A tryptophan on a helix of the target, a DUF4476 domain-containing protein from Flavobacteriaceae, marks the site where an antibody Fv is modelled to bind.

Target: MKLTNDQFEASAYIFEKANGNKKTEYEEELIAESGLAELKPNELKIQIINGLNSGLYSDSNERISAYWTLSKIHDTNLIHDFRKWLKTEFENQEPLAVYQLMIALGNLEEPIFNKNRTGSAFNETELNLRDAENYLKSL

Starting binder: VH: QVQLQESGAGLVKPSETLSLTCGVAGGSSSDDLFSWIRQPPGKGLEWIGEIRNMYFTRYNPSLKSRVTISVDTSKSQFSLKLSSVTAADTAVYYCARKDYGRPDKTNKVYWGQGTLVTVSS VL: DIQMTQSPSILSASVGDRVTITCRASQSVRDMLAWYQQKPGKAPTLVIYDASNLESGVPSRFSGTESGTEFTLTISSLQPDDFATYYCQQLYYPPKTFGQGTKLEIK

Here is the predicted structure of the unmutated complex.
Amino acid sequence: MKLTNDQFEASAYIFEKANGNKKTEYEEELIAESGLAELKPNELKIQIINGLNSGLYSDSNERISAYWTLSKIHDTNLIHDFRKWLKTEFENQEPLAVYQLMIALGNLEEPIFNKNRTGSAFNETELNLRDAENYLKSL
Amino acid sequence: QVQLQESGAGLVKPSETLSLTCGVAGGSSSDDLFSWIRQPPGKGLEWIGEIRNMYFTRYNPSLKSRVTISVDTSKSQFSLKLSSVTAADTAVYYCARKDYGRPDKTNKVYWGQGTLVTVSS
Amino acid sequence: DIQMTQSPSILSASVGDRVTITCRASQSVRDMLAWYQQKPGKAPTLVIYDASNLESGVPSRFSGTESGTEFTLTISSLQPDDFATYYCQQLYYPPKTFGQGTKLEIK
């Protein structure tokens, strides 16, 4: 089923917790209220991946939240999925989604950003699009 | 080096909307929590609210009916809007950034320099 | 809301003194407490995070401890640069409230 925005946030906390990050009482409350606490983290991961791949999330804000949430898993097995989604978001001219996927890939040690960059990627949309394209061509 | 810079009008009339933006200079971060904090002249610090991943907001209940924290996607900045201001909203406004990063990173917090907003006729 | 009560509100001390500032939470905040130093006309700067961890670049004369809901910032030998206002903040549950501050003044 399609996750709500609160459920994406709760999912990120579930994944962070699975990686050993302590959660505040507020974050634990959000997990409990989400209805997702009974799912194993791997089951939740698969549900989000399947939603993305089936086009369930037509709004770019929903896809950005999903990419951010999945990035909290820190799982190199997701590199192929992130690359596929990056290509699609780049082709559809979705620069914020491209940015989020570049952060996800960079956190997995992929050479997604040009090494000469010294500024904040959040503010550098044109450089992000250039580097995403170069990365995709190099594959 | 991460640097934060608040910008916006320094003088706002009563009943109008206070509007500030926070620009981030230097450094790239994988995941950020952005906060707004204010300090009336000669007084203590008050947490206004925060935003994580452009969309997940939390607000001080005392301000919740008047406050919006959001991302300005056209400028890749985050913003504060506070509606229906009174003289009680005169304060130095700070933005702050907490770097959540990868699981092996420390919880660093960076503050902007602050900007005074005066609410006056 | 979680109330953070700092004491004392004003502390007069001399260079070389050992000083202690306390912050008490109205309920548990675990170790999710920060201490900030603020000098006049400047933004606060982080001194201690997670109740007891010294921020990078902060002199080792600063330390933080916790016991239940009571948190303590200690400066073991006060230096001229340490005269400032100090704030605690809980990060456990929104609103992420600050203590009212402790002004540390030269005696």

Every structure and effect on binding here comes from calculation, not experiment. Binder residues are labelled heavy or light, and all others are the target's. Numbering is sequential along each chain. Heavy CDR-H1 and CDR-H2 meet that tryptophan, Trp68, while the light chain faces the stretch around Glu25. Each design modifies the incumbent, the best so far.

The first swap is heavy p.Arg58Tyr, in CDR-H2, where arginine forms a salt bridge with Glu9 and both touches and hydrogen-bonds Tyr26. The predicted outcome for binding is a decline. No reliable pose emerges, but losing the charge opposite Glu9 is a plausible cause.

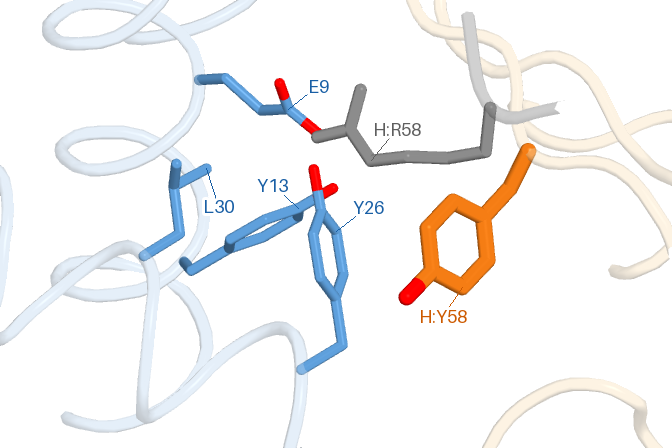
Heavy p.Arg58Tyr, with the old side chain gray, the new one orange, and target Glu9, Tyr13, Tyr26 and Leu30 blue. Dashes in these pictures mark polar contacts in a single prediction; the discussion ignores those that don't recur across predictions.

Light p.Met32Asn and light p.Tyr92Arg replace a CDR-L1 methionine lying against Thr24 and a CDR-L3 tyrosine that touches and hydrogen-bonds Glu25. Relative to the incumbent, this design is expected to bind far worse. Its placement is uncertain, and neither swap can be singled out.

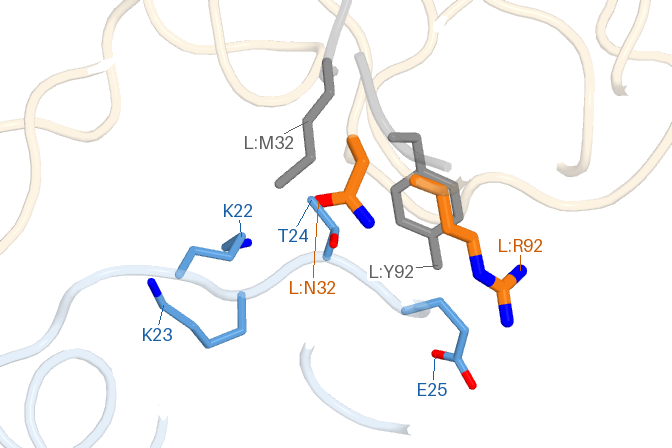
Light p.Tyr92Arg and light p.Met32Asn beside target Thr24 and Glu25.

Heavy p.Ser28Leu alters a CDR-H1 serine grazing Ile103 and the Ser120 loop, while heavy p.Phe56Ile removes a CDR-H2 ring resting on Asn5, Glu9 and Trp68. The design's modelled hold is much looser. No dependable structure results; isoleucine may be a poor substitute for a flat ring, though either swap could contribute.

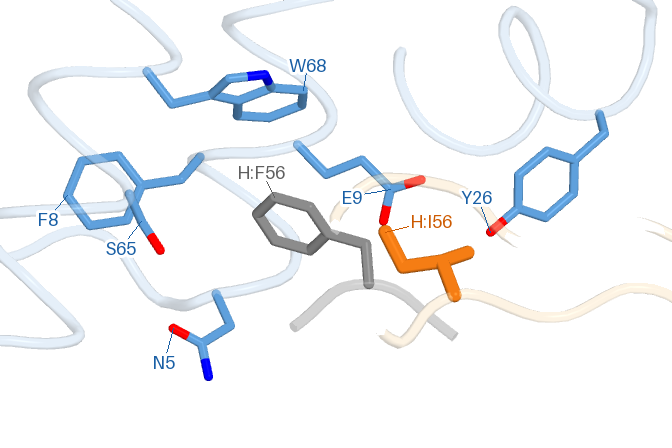
Heavy p.Phe56Ile among target Asn5, Glu9 and Trp68.

Heavy p.Ser29Thr, at a CDR-H1 position brushing Ile103, accompanies heavy p.Arg58Asn, at the partner of Glu9 and Tyr26. The pair is computed to destabilize the complex. Threonine skims Ile103 and Asn107, and asparagine scarcely reaches Tyr26. The vanished salt bridge is a likely cost.

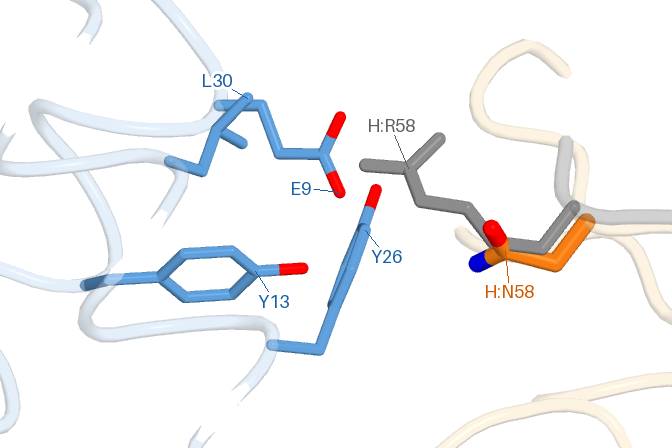
Heavy p.Arg58Asn near target Glu9 and Tyr26.

Heavy p.Gly27Lys adds a side chain where the CDR-H1 backbone hydrogen-bonds that of Ser120. It is predicted to leave binding about the same, and is not kept. The bond disappears and lysine only grazes Arg117, Gly119 and Ser120, suggesting that little depends on this contact.

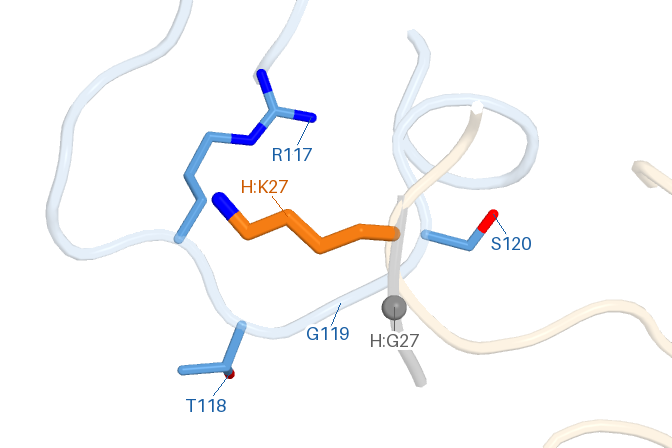
Heavy p.Gly27Lys beside target Arg117, Gly119 and Ser120.

The next swap is heavy p.Arg52Tyr, in CDR-H2, where arginine pairs with Glu16 and leans on Trp68, close to the similarly charged Lys72. The computed outcome is a decline. Without a trustworthy pose, one can only infer that the arginine's contacts outweigh any repulsion.

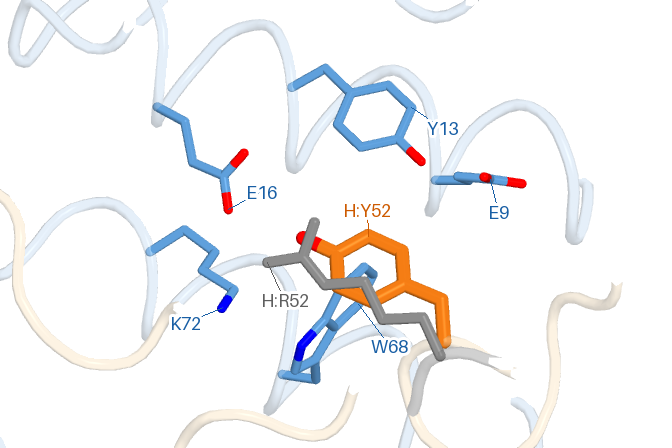
Heavy p.Arg52Tyr among target Glu16, Trp68 and Lys72.

Heavy p.Phe56Lys puts a charge in place of the ring against Asn5, Glu9 and Trp68. Relative to the incumbent, it is expected to bind far worse. The new contacts are unresolved, but a flexible lysine probably cannot reproduce aromatic packing, even with a glutamate nearby.

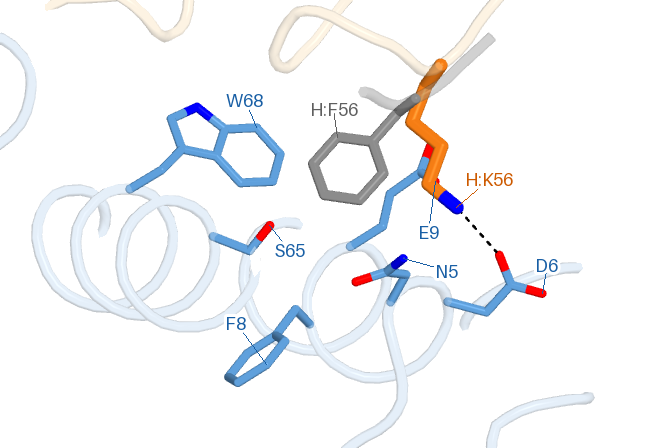
Heavy p.Phe56Lys among target Asn5, Glu9 and Trp68.

Light p.Tyr92Asp exchanges the tyrosine bonded to Glu25 for a short acid. Judged against the incumbent, the modelled hold is much firmer, and this design takes its place. Aspartate sits against Glu25 and bonds to its backbone, while main-chain hydrogen bonds form with Glu25 and Tyr26. Elsewhere, heavy Ser30 gains a bond to Gln100 and light Arg30 meets Thr24. The smaller residue may let the backbones approach, repaying the cost of neighbouring negative charges.

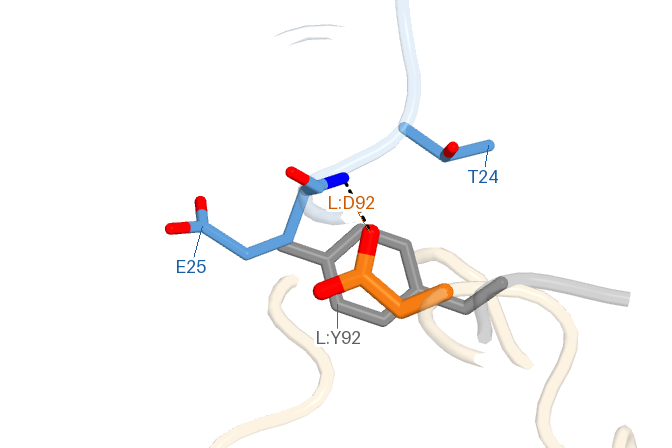
Light p.Tyr92Asp beside target Thr24 and Glu25.

Heavy p.Tyr55Arg replaces a CDR-H2 ring that bonds to Asn61 and touches Ile64; light p.Tyr93Asp replaces a CDR-L3 ring lying across Glu25, Tyr26 and Glu29. Together they are computed to destabilize the complex. Arginine retains only Ile64, and aspartate sits near the negative Glu29. Lost packing, lost hydrogen bonds and repulsion could all contribute.

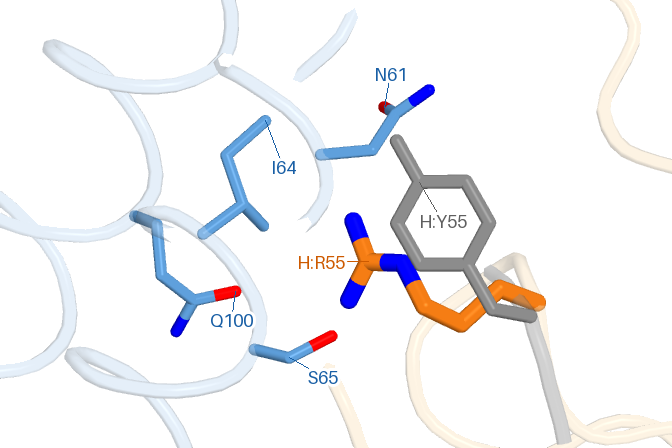
Heavy p.Tyr55Arg near target Asn61 and Ile64.

Heavy p.Asp31Thr removes a CDR-H1 acid that hydrogen-bonds Trp68 and pairs with Lys72, near Glu16; heavy p.Tyr55Asp removes the ring on Asn61 and Ile64. The swaps are predicted to leave a poorer binder. Threonine finds no lasting partner, the new aspartate bonds to Asn5, and heavy Ser30 releases Gln100. Heavy Asp32 takes over the bonds to Trp68 and Lys72, apparently without making up the losses.

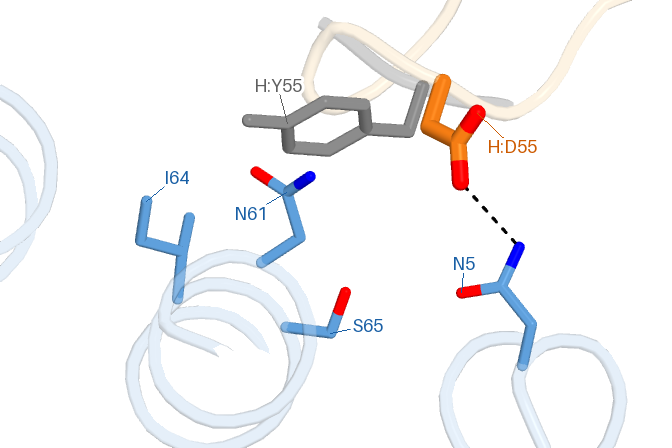
Heavy p.Tyr55Asp near target Asn5, Asn61 and Ile64.

Heavy p.Arg102Tyr and light p.Arg30Lys come together. The heavy arginine, in CDR-H3, touches His74 and Asn107 and pairs with Glu109; the light one, in CDR-L1, touches Thr24 and bonds to the Lys23 backbone. The predicted outcome is an improvement, and both swaps enter the incumbent. Tyrosine rests on Asn19 and His74, lysine keeps the backbone bond while forming a salt bridge with Glu25, and heavy Ser76 meets Asn123. Lysine may ease the crowding of acids around light Asp92, but neither swap's share is isolated.

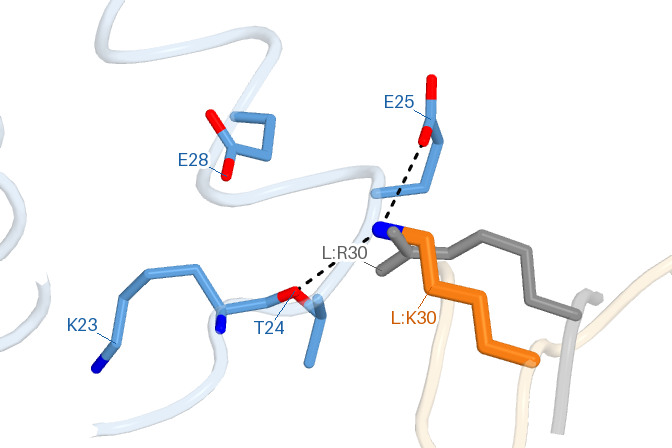
Light p.Arg30Lys beside target Lys23, Thr24 and Glu25.

Heavy p.Arg58Lys changes the basic side chain facing Glu9 and Tyr26. The design is expected to bind about as well as the incumbent, which stays. Lysine preserves the salt bridge and packing, though its hydrogen bond to Tyr26 is missing and heavy Ser76 leaves Phe122. Considered alongside tyrosine and asparagine, it points to positive charge as the main requirement.

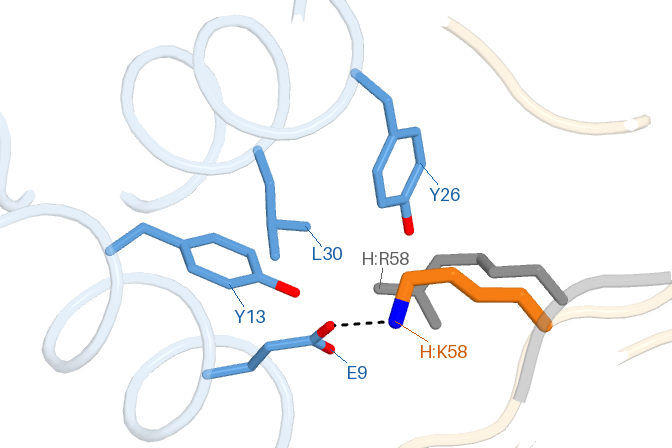
Heavy p.Arg58Lys near target Glu9 and Tyr26.

Heavy p.Ser29Thr now comes alone, at a serine brushing Tyr99. The modelled hold is scarcely firmer or looser, so serine remains. Threonine merely skims Tyr99 and Ile103, which suggests that heavy p.Arg58Asn caused the decline when the two were paired on the earlier incumbent.

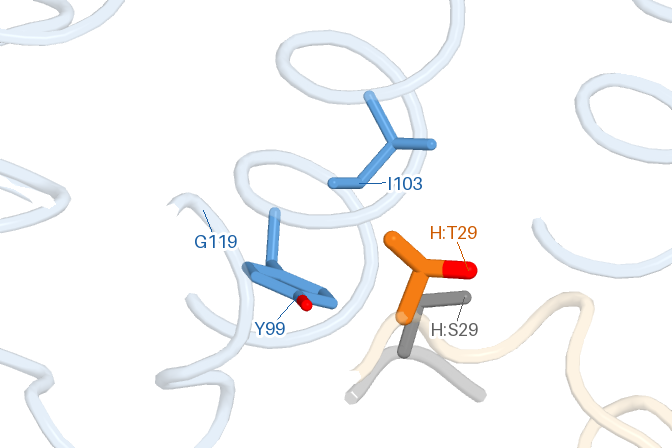
Heavy p.Ser29Thr near target Tyr99 and Ile103.

Heavy p.Tyr102Trp enlarges the ring against Asn19 and His74. It leaves the computed stability of the complex essentially unchanged, and is not adopted. Tryptophan keeps only the His74 contact, so its extra surface seems to go unused.

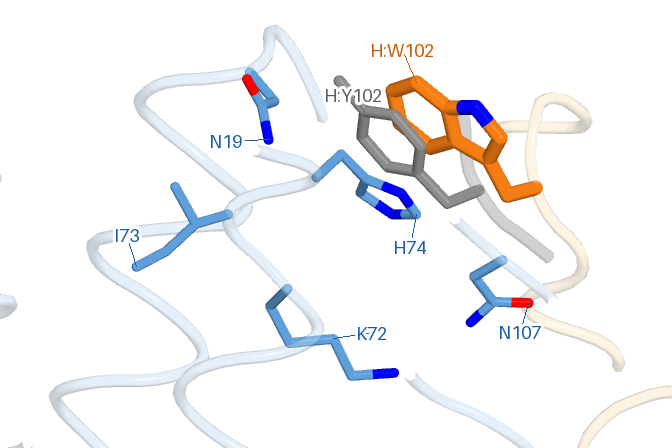
Heavy p.Tyr102Trp near target Asn19 and His74.

Light p.Tyr93Thr shortens the side chain that covers Glu25 and Tyr26 and hydrogen-bonds Glu29. Against the incumbent, it is predicted to leave a much poorer binder. Threonine hardly reaches Glu25 and Tyr26, and packing is also lost between light Lys30 and Glu25 and between heavy Thr73 and Phe122. The ring probably helps seat the wider interface.

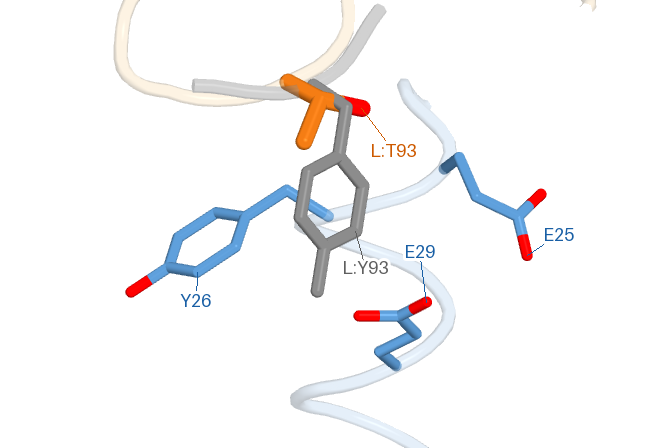
Light p.Tyr93Thr beside target Glu25, Tyr26 and Glu29.

Heavy p.Asp31Lys reverses the charge of the residue bonded to Trp68 and Lys72. The computed outcome is a decline. Lysine lies along Ile64, Ser65 and Trp68 and hydrogen-bonds Ser65, but these contacts appear to be worth less than the acid's.

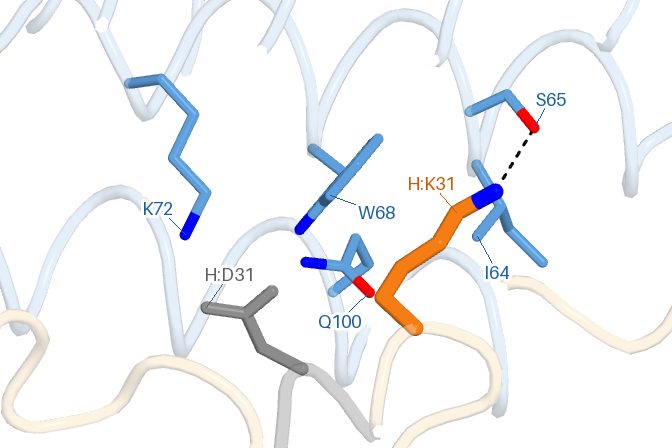
Heavy p.Asp31Lys among target Ser65, Trp68 and Lys72.

Heavy p.Asn53Tyr enlarges a CDR-H2 residue touching Trp68, while light p.Tyr93Asn replaces the ring over Glu25, Tyr26 and Glu29. This design is expected to bind far worse than the incumbent. The new tyrosine meets Ile64 and Trp68, but asparagine only brushes the old ring's partners. Heavy Thr73 loses Leu96, and heavy Ser76 trades Asn123 for a bond to Ser120. The earlier threonine result makes the light swap the likelier cause, without clearing the heavy one.

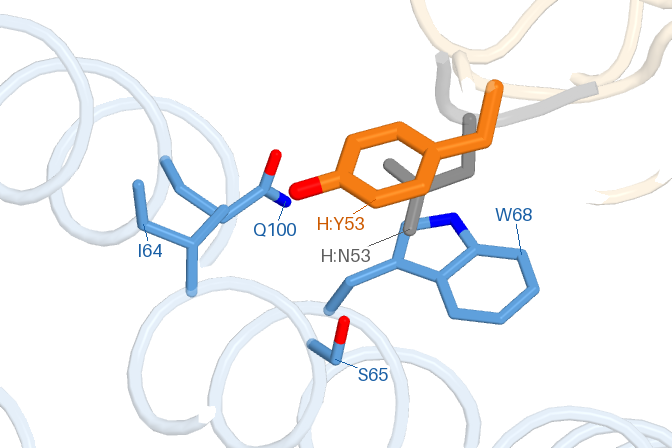
Heavy p.Asn53Tyr near target Ile64 and Trp68.

The best design overall carries light p.Tyr92Asp, light p.Arg30Lys and heavy p.Arg102Tyr, and is predicted to bind far better than the start, through a confidently modelled interface.

Final binder: VH: QVQLQESGAGLVKPSETLSLTCGVAGGSSSDDLFSWIRQPPGKGLEWIGEIRNMYFTRYNPSLKSRVTISVDTSKSQFSLKLSSVTAADTAVYYCARKDYGYPDKTNKVYWGQGTLVTVSS VL: DIQMTQSPSILSASVGDRVTITCRASQSVKDMLAWYQQKPGKAPTLVIYDASNLESGVPSRFSGTESGTEFTLTISSLQPDDFATYYCQQLDYPPKTFGQGTKLEIK

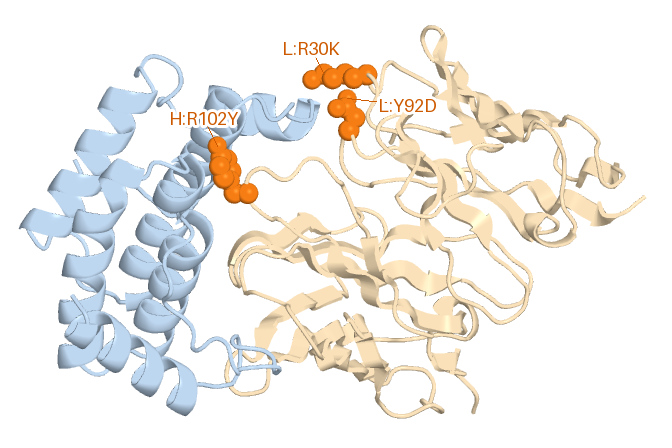
The final complex, with the target pale blue, the binder pale orange and side chains that differ from the start as orange spheres.

Around Trp68, the predictions favor an aromatic heavy Phe56 flanked by matched charges: heavy Asp31 for Lys72, heavy Arg52 for Glu16, and arginine or lysine at heavy 58 for Glu9. Along Glu25 to Glu29, they favor the ring of light Tyr93 beside a short light Asp92 that pairs with the target's backbone. Light Lys30 and heavy Tyr102 are favored as a pair, while support for keeping heavy Tyr55 comes only from combined swaps. Heavy positions 27, 29 and 102 each tolerate a substitution without predicted gain. The swaps to avoid are those that strip the rings from heavy 56 or light 93, or neutralize or reverse the matched charges.